# A minibinder against the monooxygenase HmoA

Our target is HmoA, a heme-degrading monooxygenase from Paenibacillus. The site centers on an exposed strand near its C-terminus, with neighboring strands and a loop alongside. Every structure and binding change here is computed, not measured.

Target sequence: MNNESIHHMIIFSLQHEAGSEAAEAFMRDAEHQLTKIPGVKQFRAFRLKPNNHMDYGISMVFDSQEDYAAYASHPLHDDFENLRWKREATRAMVIDYDY

Our starting binder, 94 residues long: MKKKEKEEEYSEGGKFVRLNPKSYTPKDILKHLKVIYKFLSSNSDDEELLKAIEKKFKKYEPELEKMMKSDESDPEKMMAILIKFIDEIIELLQ

Predicted starting complex, target first:
């Protein structure tokens, strides 16, 4: 199998009210921290429509499974997951696909 | 993140769902589209948005069902359908 890219997308809600300072801080912190990890490309953060109980999304692309695996085990990823994501996310759909 | 995960590591009706397709049959792609559709529609009170999401799903459902009957599949085409559906859905949600 000769997959060129790994697409990683998360659509989610937070314990914080959508649009609040805490929710916006989460999104800024996610972008700032996760984009420091080597291999993260095409990082996007976005807000979803107000009357959808899924409030936010993040997407990124990796050039290879090796790059994605390095991201998934990177200390910055683990720190964000353990200190922020696990505590603050209330509902999520994670979509990974090779293209 | 290192993946040793099963393709279908998601809980029906749960708060946290993961979709990681490893198979590109029409049946599997239709299943994934249904998971996305169900998850997104479960808490929305916007009837116009719900109709738009359903319309996107119904755009692909007949073709996938036809391919299931033909016993022929093109993995690249199947994945392209999934990706296109996802892109269209995200556009609707923004």
């Amino acid at each position: 199998m000769n997959n060129e890219s790994i697409h990683h997308m998360i659509i989610f809600s937070l314990q914080h009210e959508a649009g609040s300072e805490a929710a916006e801080a989460f999104m800024r912190d996610a972008e700032h921290q996760l984009t420091k990890i080597p291999g993260v490309k095409q990082f996007r953060a976005f807000r979803l429509k107000p009357n959808n109980h899924m409030d936010y999304g993040i997407s990124m692309v990796f050039d290879s499974q090796e790059d994605y695996a390095a991201y998934a085990s990177h200390p910055l990823h683990d720190d964000f997951e353990n200190l922020r994501w696990k505590r603050e996310a209330t509902r999520a759909m994670v979509i990974d696909y090779d293209y | 993140m290192k993946k040793k995960e099963k393709e279908e590591e998601y809980s029906e009706g749960g708060k946290f769902v993961r979709l990681n397709p490893k198979s590109y049959t029409p049946k599997d792609i239709l299943k994934h589209l249904k998971v996305i559709y169900k998850f997104l529609s479960s808490n929305s009170d916007d009837e116009e948005l719900l109709k738009a999401i359903e319309k996107k799903f119904k755009k692909y459902e007949p073709e996938l069902e036809k391919m299931m009957k033909s016993d022929e599949s093109d993995p690249e085409k199947m994945m392209a359908i999934l990706i296109k559906f996802i892109d269209e859905i995200i556009e609707l949600l923004q």

Binder residues 15 to 19 pair with the target's backbone from Ala92 to Asp96, while binder helices lie against the adjoining surface. We compare each mutant with the reference, the best design so far.

## The paired strand and its exit

The P21N variant is predicted to bind far less tightly than the reference. The binder's Pro21 only grazes target Asp96, yet with asparagine there is no reliable pose. Contacts don't explain this; perhaps proline's rigid ring shapes the loop leaving the strand.

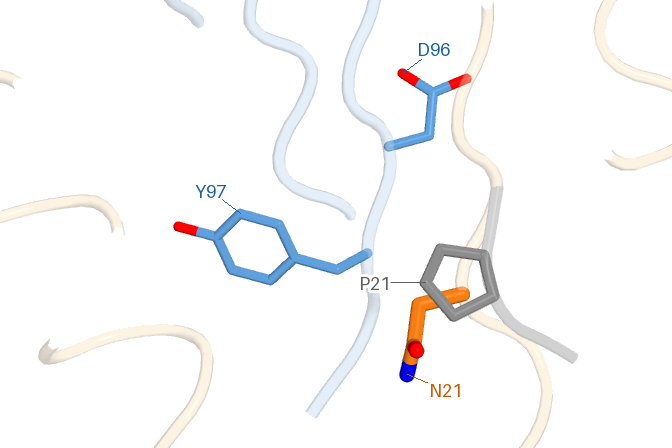
P21N near target Asp96 and Tyr97, with the old side chain gray, the new one orange and target residues blue. Dashes in these pictures mark polar contacts in a single prediction; the text goes by what most predictions agree on, which may be fewer bonds.

L19I is expected to raise affinity. Isoleucine keeps leucine's backbone hydrogen bonds to target Val94 and Asp96, and adds packing against Met93 and Ile95. Its branched, greasy side chain probably suits both the strand and this nonpolar surface. We carry it forward.

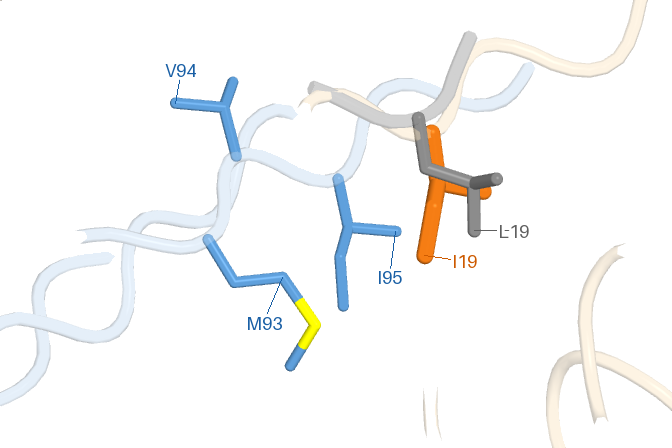
L19I with target Met93, Val94 and Ile95.

## The helices and the rim

Against the reference, M79R likely wins on binding. In the binder's third helix, methionine rests on target Tyr97. Arginine instead forms salt bridges with target Glu4 and Asp98, hydrogen-bonds to the Asp98 backbone and packs on Tyr99. Binder Tyr24 also gains a hydrogen bond to Asp98. A long, positive side chain seems to suit this acidic corner, and it joins the reference.

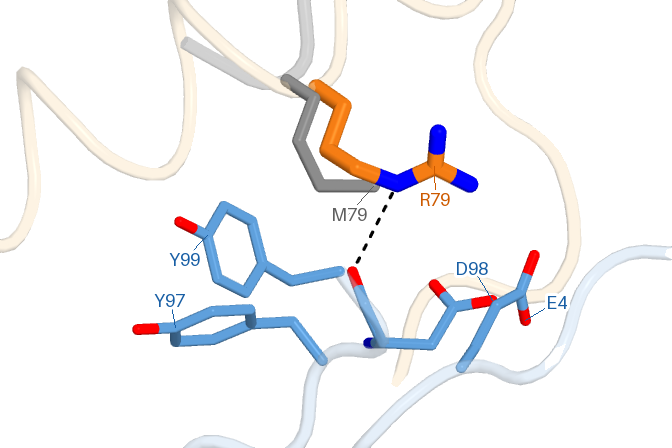
M79R with target Glu4, Tyr97, Asp98 and Tyr99.

The L49I variant is modelled to bind about as tightly as the reference. In the second helix, a glancing contact with target Asn51 becomes real packing, apparently too little to matter. We keep leucine.

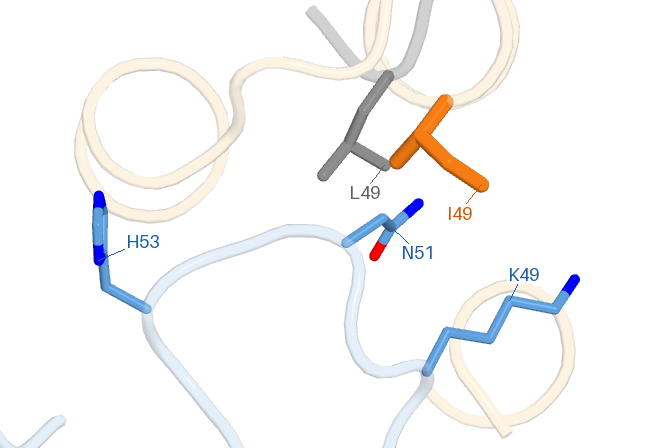
L49I beside target Lys49, Asn51 and His53.

V17L is expected to leave affinity about the same. This strand residue retains its backbone bonds to target Ala92 and Val94 and now reaches Met93. Despite new contacts elsewhere too, the reference stands.

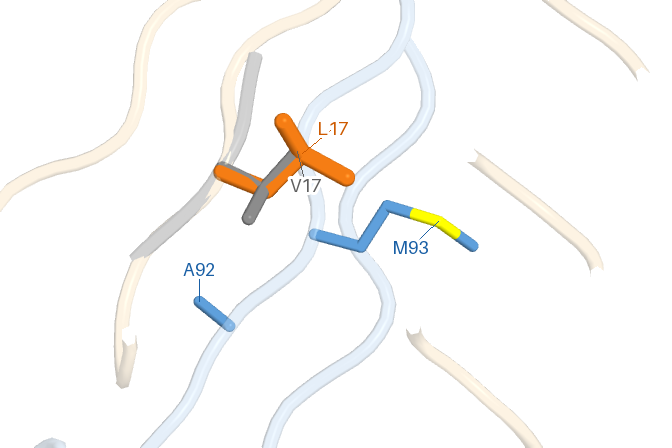
V17L with target Ala92 and Met93.

Together, M1S, L92F and L93Y likely lose on binding. At the previously free N-terminus, serine contacts target Ala72 and Ser73. Near the C-terminus, Phe92 loses leucine's backbone bond to target Lys49, while Tyr93 preserves the contacts with Leu48 and Lys49. The lost bond may matter, but we cannot separate these mutations, and keep none.

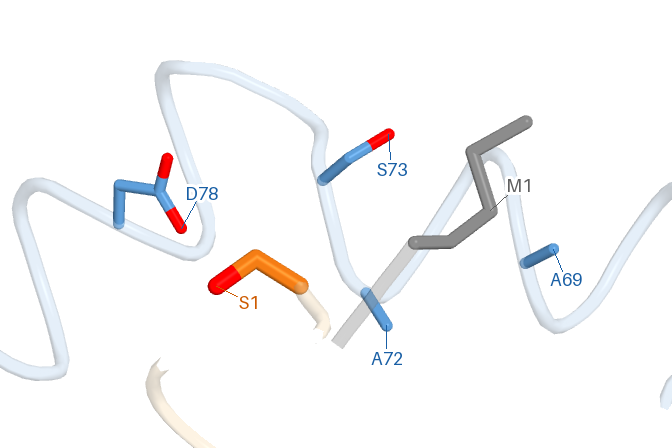
M1S with target Ala69, Ala72, Ser73 and Asp78.

With L49F, the complex is predicted to be about as tight as before. Leucine brushes target Asn51, and phenylalanine merely brushes Asn52. This polar loop seems to offer a ring little to grip, so leucine stays.

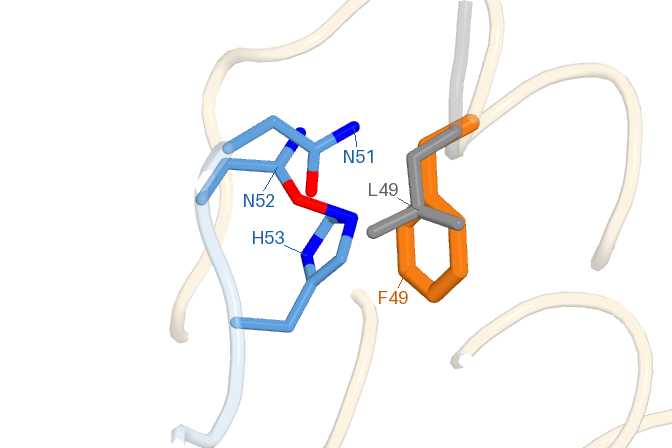
L49F near target Asn51, Asn52 and His53.

I83V is expected to leave affinity intact. Valine is a carbon smaller, yet still packs from the third helix against target Tyr97 and Tyr99, which presumably explains the tolerance. The reference keeps isoleucine.

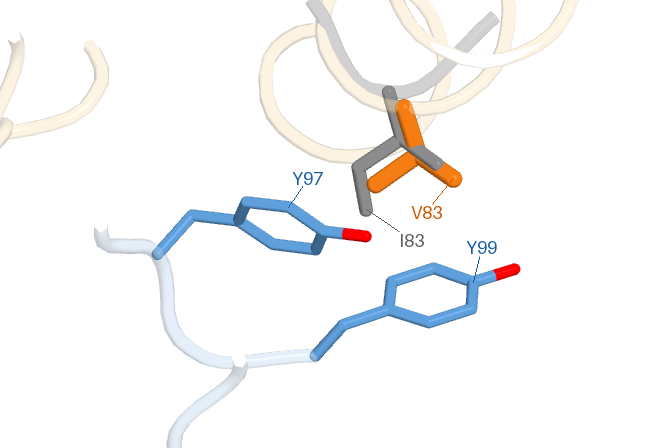
I83V against target Tyr97 and Tyr99.

S11D likely ties on binding and is set aside. Neither side chain at this loop position holds a contact with the target, so the new charge has no evident partner.

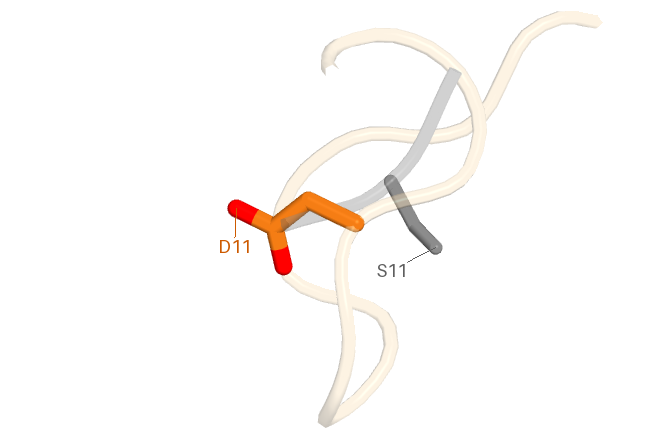
S11D, with no target residue close enough to draw.

The P75E variant is also predicted to match the reference, which stays. Neither proline nor glutamate engages the target from this spot in the third helix.

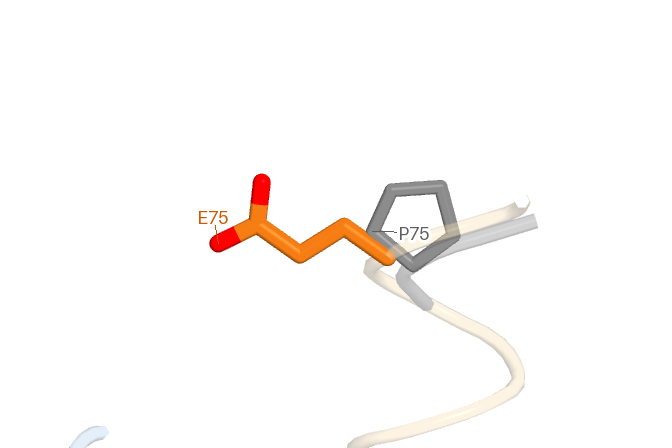
P75E, with no target residue near enough to show.

## The sheet face and its neighbors

I19T is expected to lower affinity sharply, so isoleucine remains. The backbone bonds to target Val94 and Asp96 survive, but packing on Ile95 disappears. Threonine is branched like isoleucine, yet smaller and polar. Branching alone, we infer, is insufficient without nonpolar bulk.

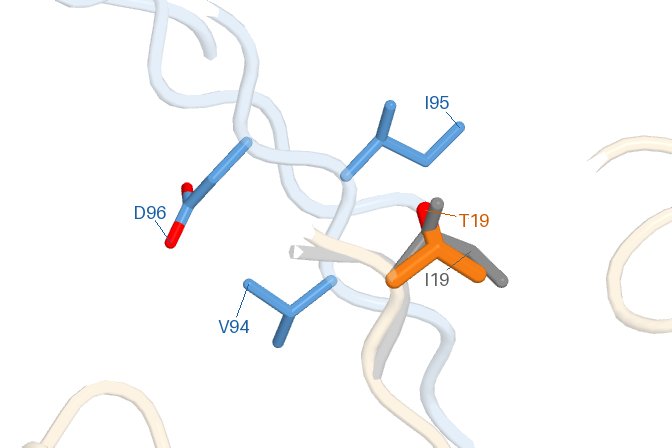
I19T with target Val94, Ile95 and Asp96.

Against the reference, N43E likely draws level. In the first helix, asparagine skims target Asn52, His53 and Arg91. Glutamate packs on the latter two and makes a salt bridge with Arg91. The cost of shedding water may cancel that attraction, and we leave it behind.

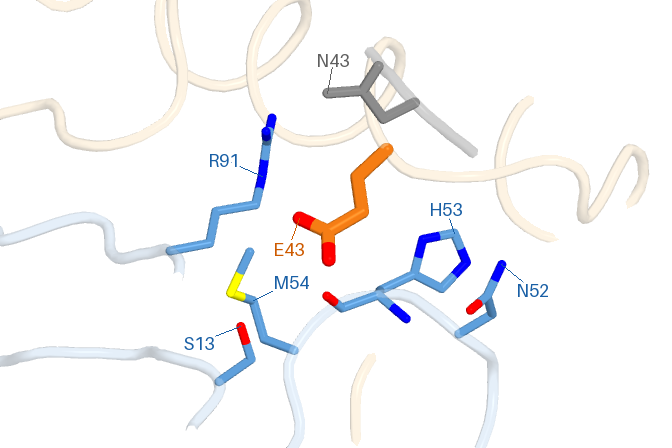
N43E with target Asn52, His53, Met54 and Arg91.

The L40R variant is predicted to bind much more weakly and is dropped. Leucine in the first helix sits on target Met93; arginine loses that contact and only grazes Ile11, Asn52 and Met54. This largely greasy patch probably cannot accommodate a charge.

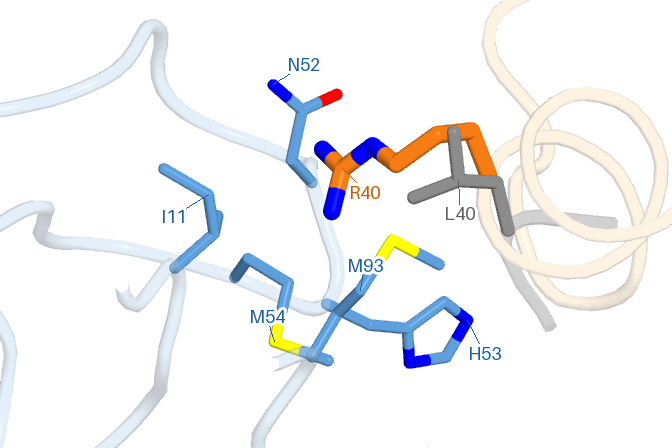
L40R among target Ile11, Asn52, Met54 and Met93.

I90F is expected to leave affinity much as it is. From the third helix, isoleucine covers target Met9 and Ile11, and phenylalanine reaches Ile95 as well. The surface appears to accept either hydrophobic shape, and isoleucine stays.

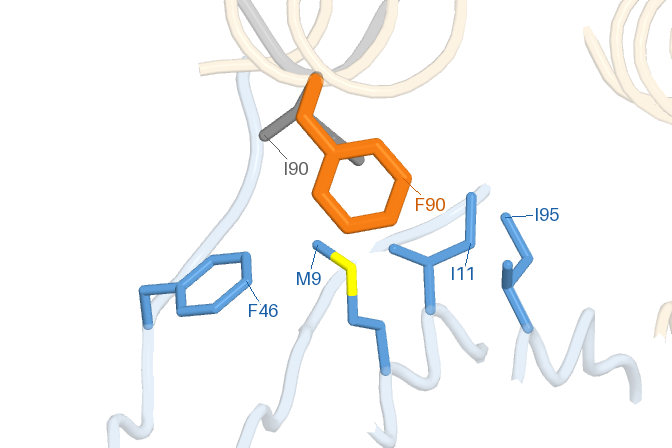
I90F with target Met9, Ile11, Phe46 and Ile95.

## The strand and the flanking loops

F16N likely loses heavily on binding. From the binder's strand, phenylalanine lies across target Ala89, Thr90, Arg91 and Ala92. Asparagine offers just a hydrogen bond to the Ala92 backbone, apparently a poor exchange for that broad cover. We retain the ring.

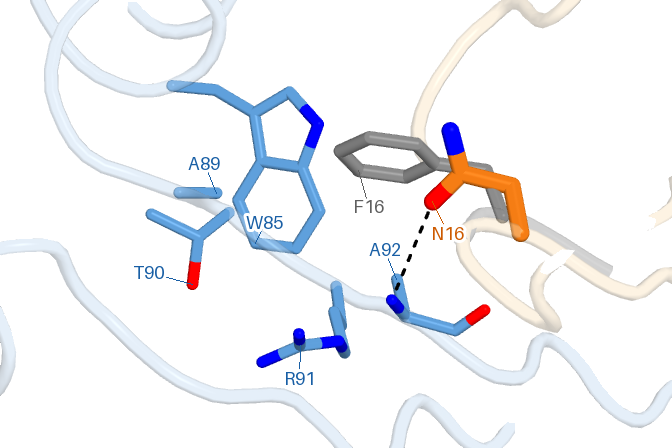
F16N with target Trp85 and Ala89 through Ala92.

The variant combining K3H, R18L and L49A is predicted to bind about as tightly as the reference. His3 removes a positive charge near target Lys86. Leu18 still packs on target Val94 but gives up arginine's salt bridge to Asp96, and Ala49 loses the faint touch on Asn51. Gains and losses may offset each other; none of these mutations is kept.

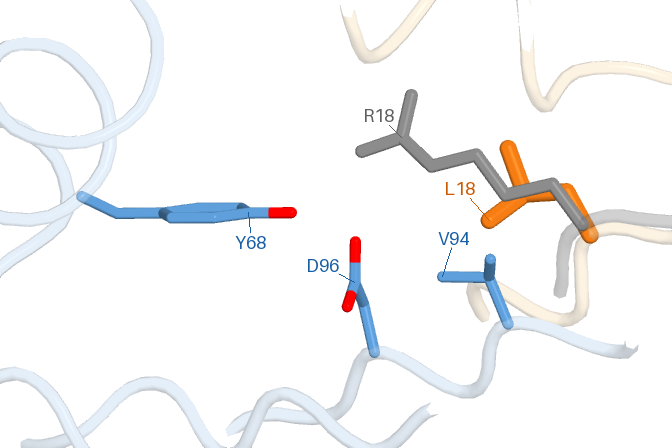
R18L with target Tyr68, Val94 and Asp96.

V17I is expected to leave affinity essentially unchanged. Like leucine earlier, isoleucine preserves the backbone bonds to target Ala92 and Val94 and adds contact with Met93. That extra reach alone seems to buy little, so valine stays.

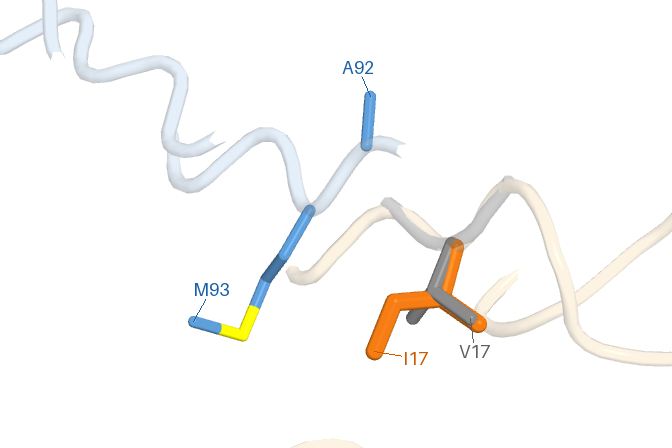
V17I beside target Ala92 and Met93.

Together, V17L, S44L and L49I likely win on binding, and become the reference. Leu17 adds packing on target Met93, and Ile49 on Asn51. In a binder loop, Ser44 only skims target Asn52 and His53, whereas leucine settles against Asn51 and Met54.

Contacts shift elsewhere: binder Arg18 gains a hydrogen bond to target Tyr68, Ile19 trades Ile95 for Tyr97, and Arg79 loses its salt bridge to Asp98. V17L and L49I each tie alone in the predictions, which makes S44L a tempting explanation. But we never see it alone, so the credit belongs to the combination.

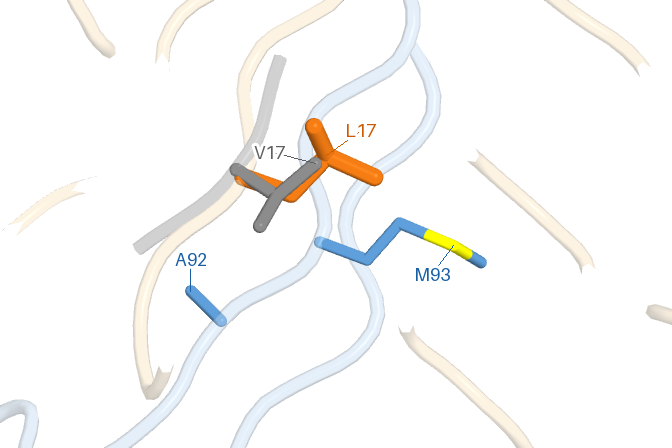
V17L in the combined mutant, with target Ala92 and Met93.

## The whole interface

The best design overall carries V17L, L19I, S44L, L49I and M79R. Its modelled interface is confident, and it is predicted to bind far better than the start.

Final sequence: MKKKEKEEEYSEGGKFLRINPKSYTPKDILKHLKVIYKFLSSNLDDEEILKAIEKKFKKYEPELEKMMKSDESDPEKMRAILIKFIDEIIELLQ

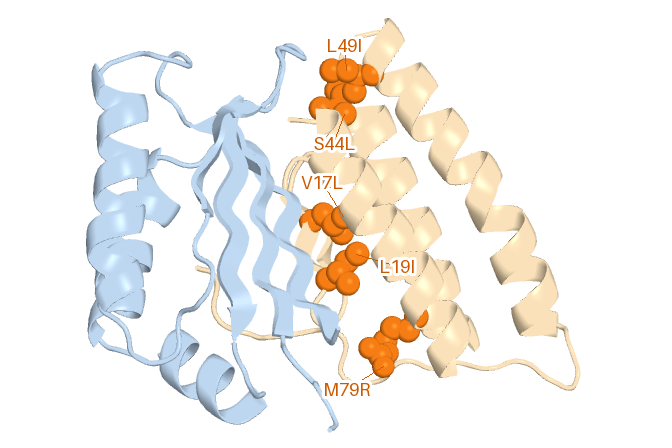
The final complex, with the target pale blue, the binder pale orange and side chains that differ from the start as orange spheres.

What does this target want? The predictions favor backbone pairing along its Ala92 to Asp96 stretch, supported by nonpolar side chains. On the binder, that means a broad ring at 16, isoleucine at 19 and leucine at 40 over target Met93, with proline retained at 21. They also favor arginine at 79, by the target's acidic C-terminal end, and the combination of Leu17, Leu44 and Ile49.

Binder positions 17, 83 and 90 tolerate the hydrophobic swaps we see, and 49 is similarly forgiving. Adding negative charge at 11, 43 or 75 brings no predicted gain. The models argue against small polar residues at 16 or 19, arginine at 40, asparagine at 21, and making M1S, L92F and L93Y together.